Redesigning a nanobody against TetD

The starting design is a 112-residue nanobody modelled against TetD, a protein from transposon Tn10. Every structure and binding effect described here comes from computer prediction, not from experiment.

Target: MDSLKRMNDALNYIEENLDGEIDFKEVARLAFCSEYHFQRMFSFLAGASLSEYIRRRRLTVAAFELNNSNIRIIDLAIKYGYKSPDSFTRAFQSLHGITPSEARYNGKSLKAYPPMTFQLSIKAIW

Starting nanobody: EVQLVESGGGLVQAGGSLRLSCVASGIRVSRHTIAWYRQPPGNERDWVATITRDGTYYADSVKGRFTVSRDNAKNTLYLQMNSLEPEDTATYYCWDIYKMIWGQGTLVTVSS

Backbone model:
Amino acid sequence: MDSLKRMNDALNYIEENLDGEIDFKEVARLAFCSEYHFQRMFSFLAGASLSEYIRRRRLTVAAFELNNSNIRIIDLAIKYGYKSPDSFTRAFQSLHGITPSEARYNGKSLKAYPPMTFQLSIKAIW
Amino acid sequence: EVQLVESGGGLVQAGGSLRLSCVASGIRVSRHTIAWYRQPPGNERDWVATITRDGTYYADSVKGRFTVSRDNAKNTLYLQMNSLEPEDTATYYCWDIYKMIWGQGTLVTVSS
Repeated sequence: MDSLKRMNDALNYIEENLDGEIDFKEVARLAFCSEYHFQRMFSFLAGASLSEYIRRRRLTVAAFELNNSNIRIIDLAIKYGYKSPDSFTRAFQSLHGITPSEARYNGKSLKAYPPMTFQLSIKAIW
Repeated sequence: EVQLVESGGGLVQAGGSLRLSCVASGIRVSRHTIAWYRQPPGNERDWVATITRDGTYYADSVKGRFTVSRDNAKNTLYLQMNSLEPEDTATYYCWDIYKMIWGQGTLVTVSS
């Protein structure tokens, strides 16, 4: 129970820092394990790498911010950790199927990758 | 569990003012990007305003009349609505873009 809570606390920290730098030492501290062990445990439980999870989450919240603000595409790219508008546009289009400029005008095609929370359910089986 | 609860809606005359609240639990409003939306009767939800960690953004239709702010100690967002017009009549929602959750909404009616 405490291990699951610690994992979810680390995931919540990641959520709160999608729009900036994620300090993976802090992730490890919250999870009470090393960065390496957290990444391996996440991959085992989630079936996907932590980096891919974060990438998808960032592109999801970036799309939502695009539709919920007047932020310039270049500022949005920098905010979510991309080195250039071109690299952001390619990643965004790869995930969502449309460019950031197109999504600002018509956001109905956007894909939503929700945040993960781990839960334990116990059922009695006869 | 993450929850957003809007309040402060009601009936107000055109030209009047109203302040809506969005009380959050399970998240820190200082760390999240949260938007206000509104749904006029019989219509789709429209974006109104957004507060990010670093700034605020407004739809053209409300710019200059509406102000979004937050009180981190109370974990609450506010939407101050001034110079209200009948076209502002709607159910107002707050939405956390990170957790992808909506509040239940609060009704604002602006009479002529």

Numbering runs sequentially along each chain. The nanobody's CDR3 lies against target Val61 and Phe64, while its framework and CDR2 meet the target loop from Asn68 to Ile71. Arginines in CDR1 and CDR2 pair with target Glu16 and Asp19. Every mutation is in the nanobody, and each design builds on and is compared with the best design so far.

Q: Tyr57 in CDR2 rests on target Ser69, Asn70 and Ile71. Does Tyr57→Val reduce predicted binding?

A: Yes, it does, and no reliable pose emerges. Valine is probably too short to cover this loop.

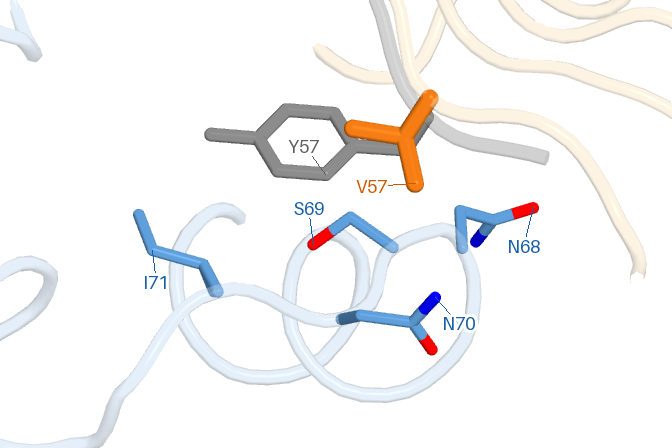
Tyr57→Val beside target Asn68 to Ile71, with the old side chain gray, the new one orange and target residues blue. Here and below, any dashes link polar atoms that lie close in one sampled model; the text counts only contacts that most of the models share.

Q: Thr52 in CDR2 grazes target Glu65 and Lys79. Tyr98 in CDR3 contacts target Glu15 and Val61 and hydrogen-bonds to Asp19 and, through its backbone, Arg57. Is Thr52→Asn/Tyr57→Gly/Tyr98→Arg likely to gain or lose affinity?

A: It likely loses affinity, and its placement is uncertain. Removing two aromatic rings may be responsible.

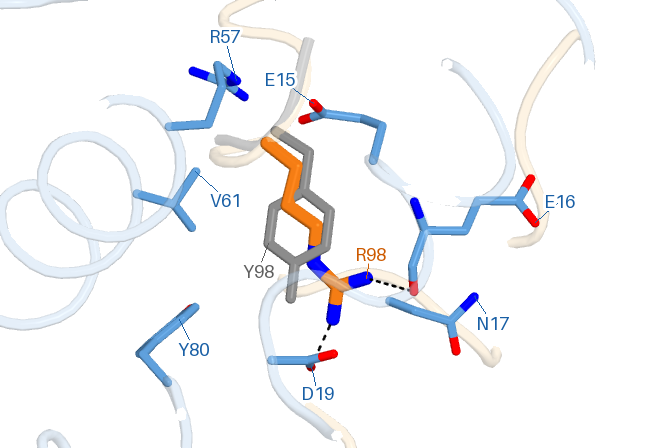
Tyr98→Arg with target Glu15, Asp19, Arg57 and Val61.

Q: In CDR3, Trp95 lies against target Phe64 and Asn68, and Lys99 hydrogen-bonds to target Asn12. Does Tyr57→Ser/Trp95→Phe/Lys99→His strengthen the modelled hold?

A: No, predicted binding weakens, with no convincing pose. Shrinking position 57 is again a suspect, though the other mutations may contribute.

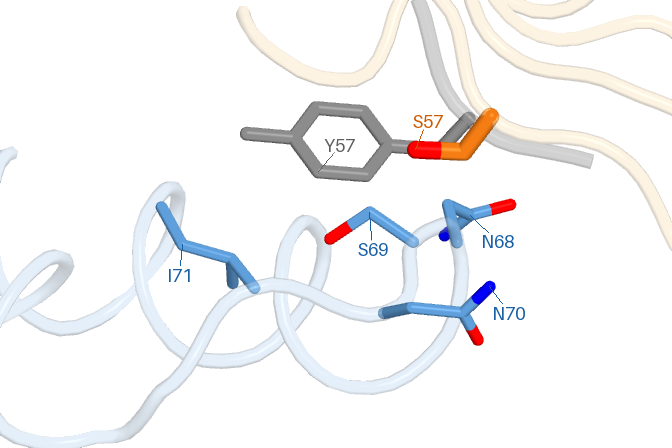
Tyr57→Ser beside target Asn68 to Ile71.

Q: Arg28 in CDR1 and Arg53 in CDR2 form salt bridges with target Glu16 and Asp19, respectively. Thr50 in CDR2 hydrogen-bonds to the backbone of target Asn68. Does Arg28→Leu/Thr50→Trp/Arg53→Gln reduce predicted binding?

A: Yes, sharply, and the model cannot settle on a pose. Both positive charges disappear and a bulky ring replaces a small hydroxyl-bearing side chain; any of these could hurt.

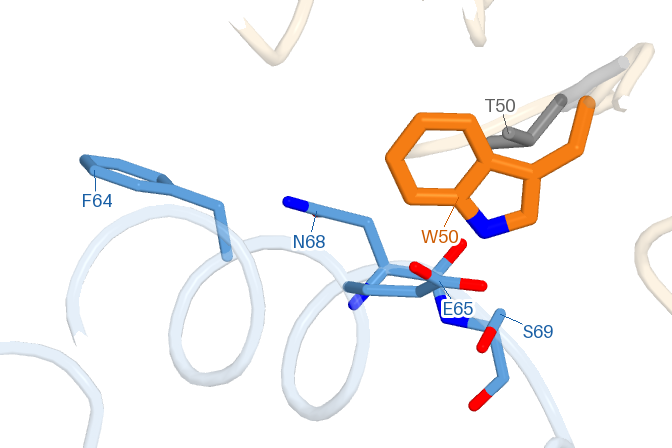
Thr50→Trp with target Phe64, Glu65, Asn68 and Ser69.

Q: Thr33 in CDR1 has no steady contact, while Arg53 and Tyr98 share target Asp19. Should Thr33→Tyr/Arg53→Lys/Tyr98→Phe gain or lose affinity?

A: It likely gains, and all three mutations carry forward. Tyr33 hydrogen-bonds to target Asp19 and Lys79 and leans on Glu65. Lys53 keeps the salt bridge and adds a bond to Asp19's backbone. Phe98 loses its side-chain hydrogen bond but stays on target Val61, and nanobody Asp54 pairs with target Lys79, though close to the like-charged Glu65. Tyrosine's longer reach may help, but the credit is shared.

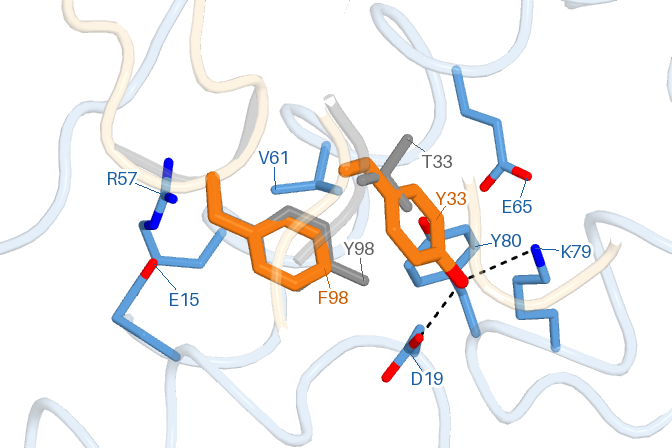
Tyr98→Phe and Thr33→Tyr with target Asp19, Val61, Glu65 and Lys79.

Q: Arg31 in CDR1 rests on target Glu16, and Phe98 on target Asp19 and Val61. Does Arg31→Lys/Phe98→Lys strengthen the modelled hold?

A: No, predicted binding gets much weaker, without a dependable pose. Lysine at 98 plausibly fits poorly beside the target's nonpolar Val61 and positive Arg57.

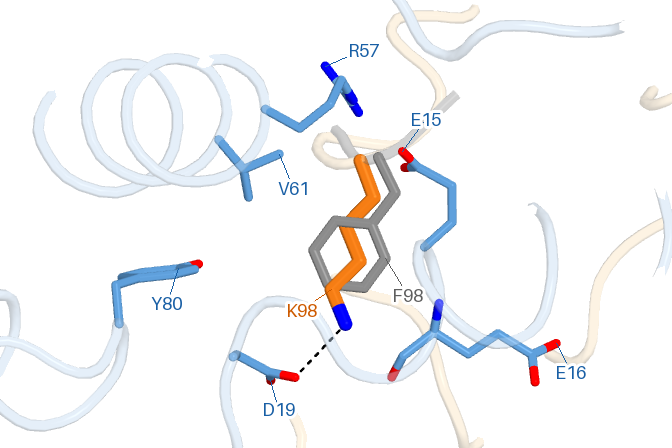
Phe98→Lys with target Asp19, Arg57 and Val61.

Q: Tyr57 now covers target Ser69 and Asn70, and Ile97 in CDR3 touches target Phe64 and Asn68. Does Tyr57→Trp/Ile97→Met reduce predicted binding?

A: No, it increases it, and both are kept. Trp57 covers the same residues, while Met97 spans target Val61, Phe64 and Glu65. Phe98 loses touch with target Asp19, and Met100 with target Ala112. A broader ring and a flexible nonpolar chain may fit these surfaces better.

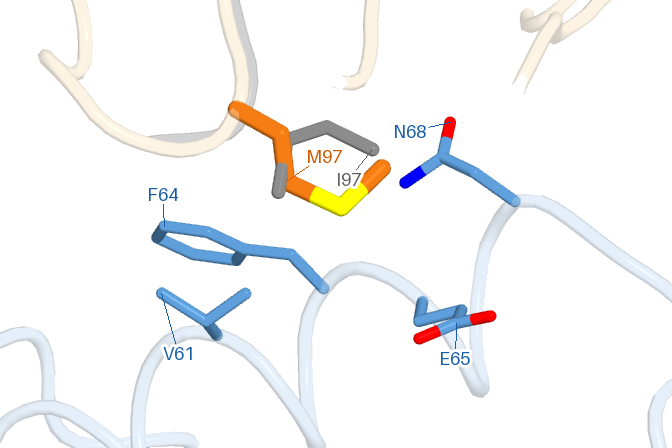
Ile97→Met with target Val61, Phe64, Glu65 and Asn68.

Q: Phe98 sits on target Val61, its backbone bonded to target Arg57. Is Phe98→Glu likely to gain or lose affinity?

A: It likely loses a great deal, and no trustworthy pose remains. Arginine, lysine and glutamate have all appeared here in weaker designs, suggesting that the site prefers a ring to either charge.

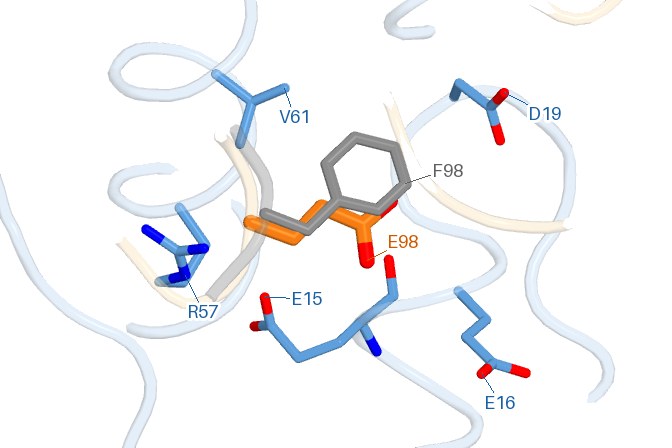
Phe98→Glu, overlaid on the earlier design's pose, with target Glu15, Asp19, Arg57 and Val61.

Q: Lys99 hydrogen-bonds to target Asn12. Does Lys99→Gln strengthen the modelled hold?

A: Yes, predicted binding strengthens, and Gln99 stays. It only brushes target Glu15 and Pro115. Met100 regains target Ala112, while Arg31 loses a bond to the backbone of target Glu16. These contacts do not clearly explain the gain.

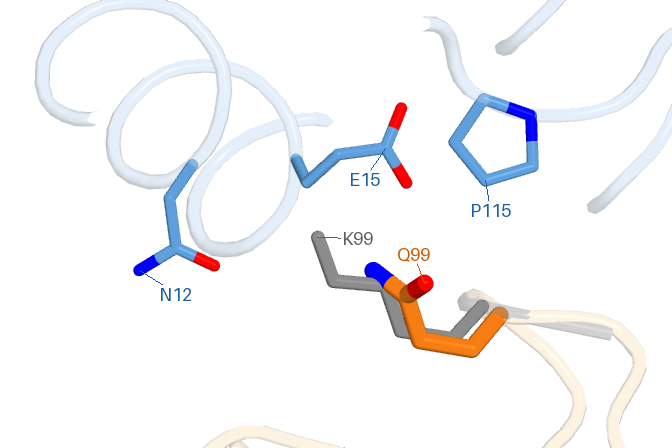
Lys99→Gln with target Asn12, Glu15 and Pro115.

Q: Lys53 binds target Asp19, Trp95 lies on target Phe64, and Met100 in CDR3 touches target Phe64, Ala112 and Pro114. Does Lys53→Ser/Trp95→Tyr/Met100→Asn reduce predicted binding?

A: Yes, greatly, leaving the pose unresolved. Losing a salt bridge and nonpolar cover around target Phe64 could both matter.

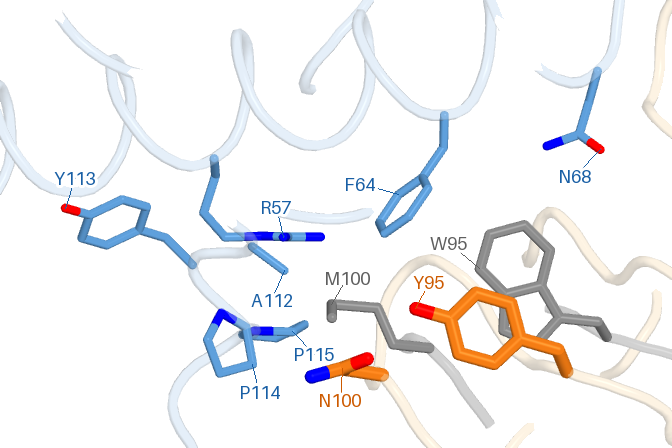
Met100→Asn and Trp95→Tyr with target Phe64, Ala112 and Pro114.

Q: Arg31 rests on target Glu16. Should Arg31→Lys alone gain or lose affinity?

A: Likely neither; affinity probably holds, and Arg31 is retained. Lysine makes the same contact with the same charge. This points to Phe98→Lys as the cause of their earlier joint loss.

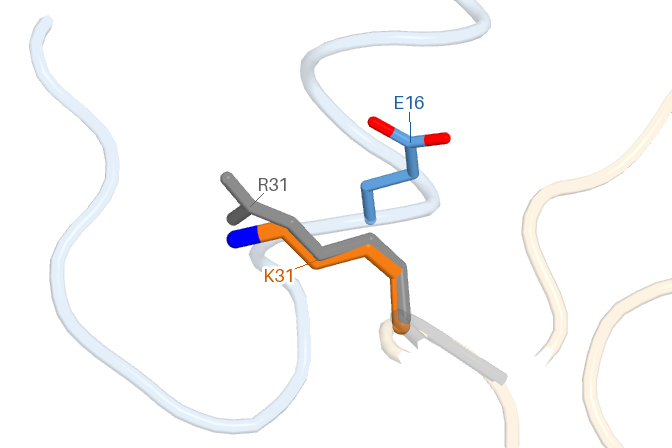
Arg31→Lys beside target Glu16.

Q: Thr50 touches target Asn68 and bonds to its backbone, while Phe98 meets target Val61 and Arg57. Does Thr50→Pro/Phe98→Tyr strengthen the modelled hold?

A: No, predicted binding falls steeply, with no clear pose. Proline cannot donate a hydrogen bond and may distort the strand. It is the likelier cause, since the starting design accommodates Tyr98, albeit with different neighbors.

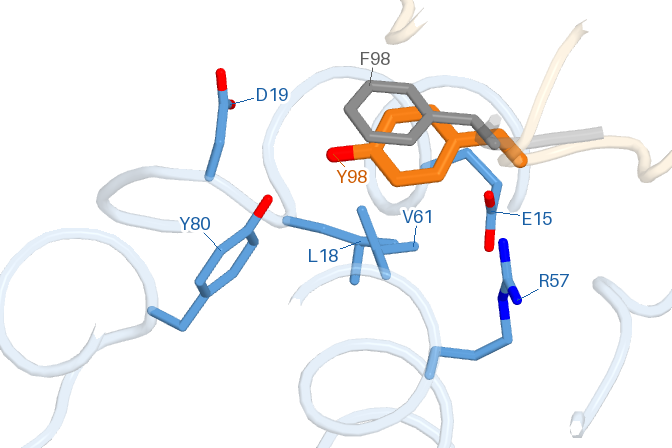
Phe98→Tyr, overlaid on the earlier design's pose, with target Glu15, Asp19, Arg57 and Val61.

Q: Lys53 engages both the side chain and backbone of target Asp19. Does Lys53→Ile reduce predicted binding?

A: Yes, severely, and the model finds no credible arrangement. Isoleucine cannot form a salt bridge. Together with the earlier glutamine and serine designs, this suggests that position 53 needs a positive charge.

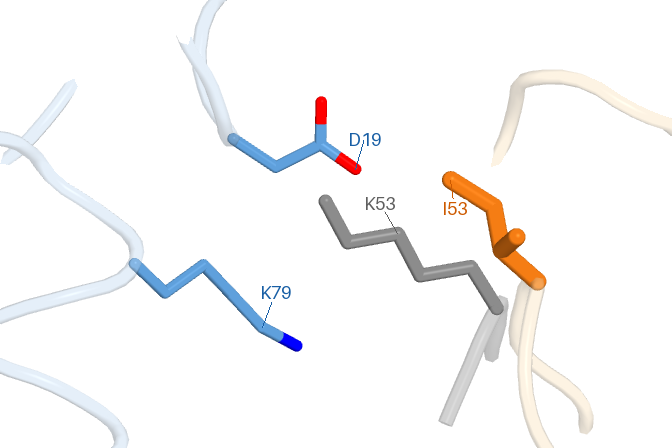
Lys53→Ile, overlaid on the earlier design's pose, with target Asp19 and Lys79.

Q: Gly55 in CDR2 makes no steady target contact. Is Gly55→Ala likely to gain or lose affinity?

A: It likely gains, and is carried forward, although Ala55 has no steady contact either. Arg31 gains hydrogen bonds to target Asn17 and Glu16's backbone, and framework Trp47 gains contact with target Ser69. Trp47 and Lys53 each lose a hydrogen bond, and Asp54 no longer crowds target Glu65. Alanine may act indirectly by stiffening the loop.

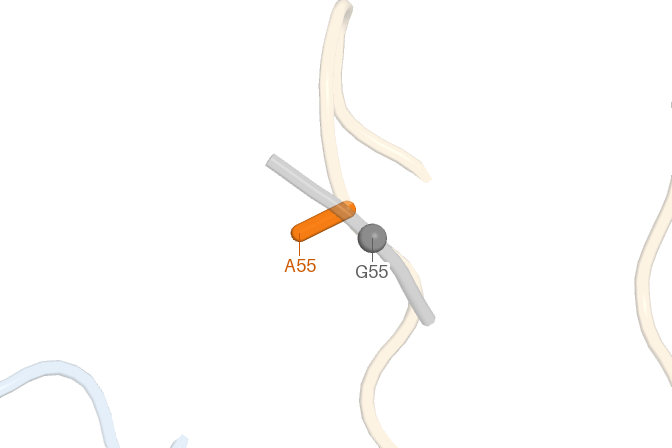
Gly55→Ala, with no target residue near enough to draw.

Q: Asp54 in CDR2 only grazes target Lys79. Does Asp54→Glu strengthen the modelled hold?

A: No, predicted binding stays roughly where it was, so Asp54 remains. Glutamate finds no lasting partner, suggesting that this position contributes little.

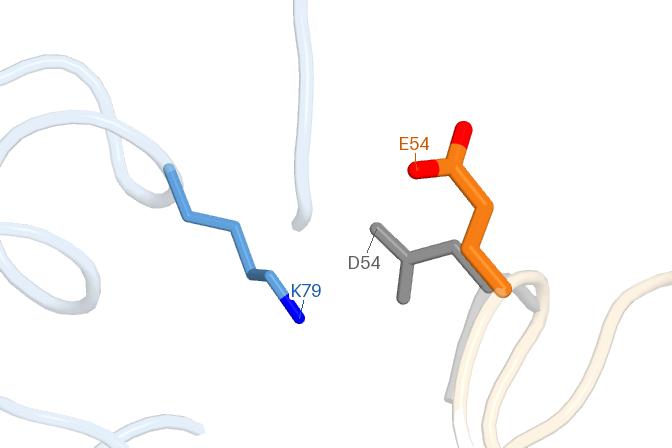
Asp54→Glu near target Lys79.

Q: Thr52 skims target Glu65, and Gln99 skims target Glu15 and Pro115. Does Thr52→Asp/Gln99→Glu reduce predicted binding?

A: Yes, by a wide margin, and no firm pose is found. Each mutation puts a negative charge near a target glutamate, so repulsion at either site is plausible.

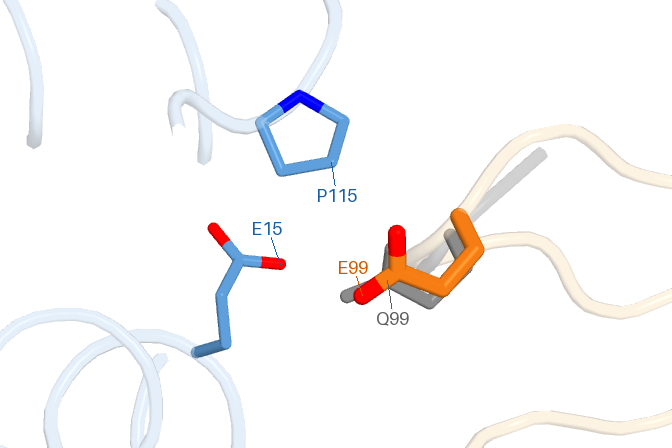
Gln99→Glu, overlaid on the earlier design's pose, with target Glu15 and Pro115.

The best design overall carries Thr33→Tyr/Arg53→Lys/Gly55→Ala/Tyr57→Trp/Ile97→Met/Tyr98→Phe/Lys99→Gln. It is predicted to bind far better than the start, with a confidently modelled interface.

Final nanobody: EVQLVESGGGLVQAGGSLRLSCVASGIRVSRHYIAWYRQPPGNERDWVATITKDATWYADSVKGRFTVSRDNAKNTLYLQMNSLEPEDTATYYCWDMFQMIWGQGTLVTVSS

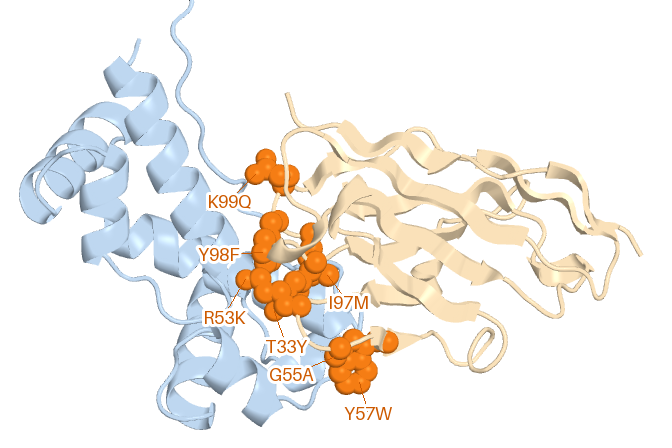
The final complex, with the target pale blue, the nanobody pale orange and side chains that differ from the start as orange spheres.

The predictions favor a nanobody that meets the target's Glu16 and Asp19 with positive side chains at 28, 31 and especially 53, with Tyr33 bridging target Asp19 and Lys79. They favor aromatic and nonpolar cover over target Val61 and Phe64, supplied by Trp95, Met97, Phe98 and Met100. Along the target's Asn68 loop, the preferred design keeps a large ring at 57 and hydrogen bonds from Tyr37 and Thr50. Alanine at 55 and neutral glutamine at 99 help despite little direct contact.

The clearest changes to avoid are shrinking 57, putting a charge at 98 and removing the charge at 53. Proline or tryptophan at 50 and acids at 52 or 99 also look unfavorable, though these appear only alongside other mutations.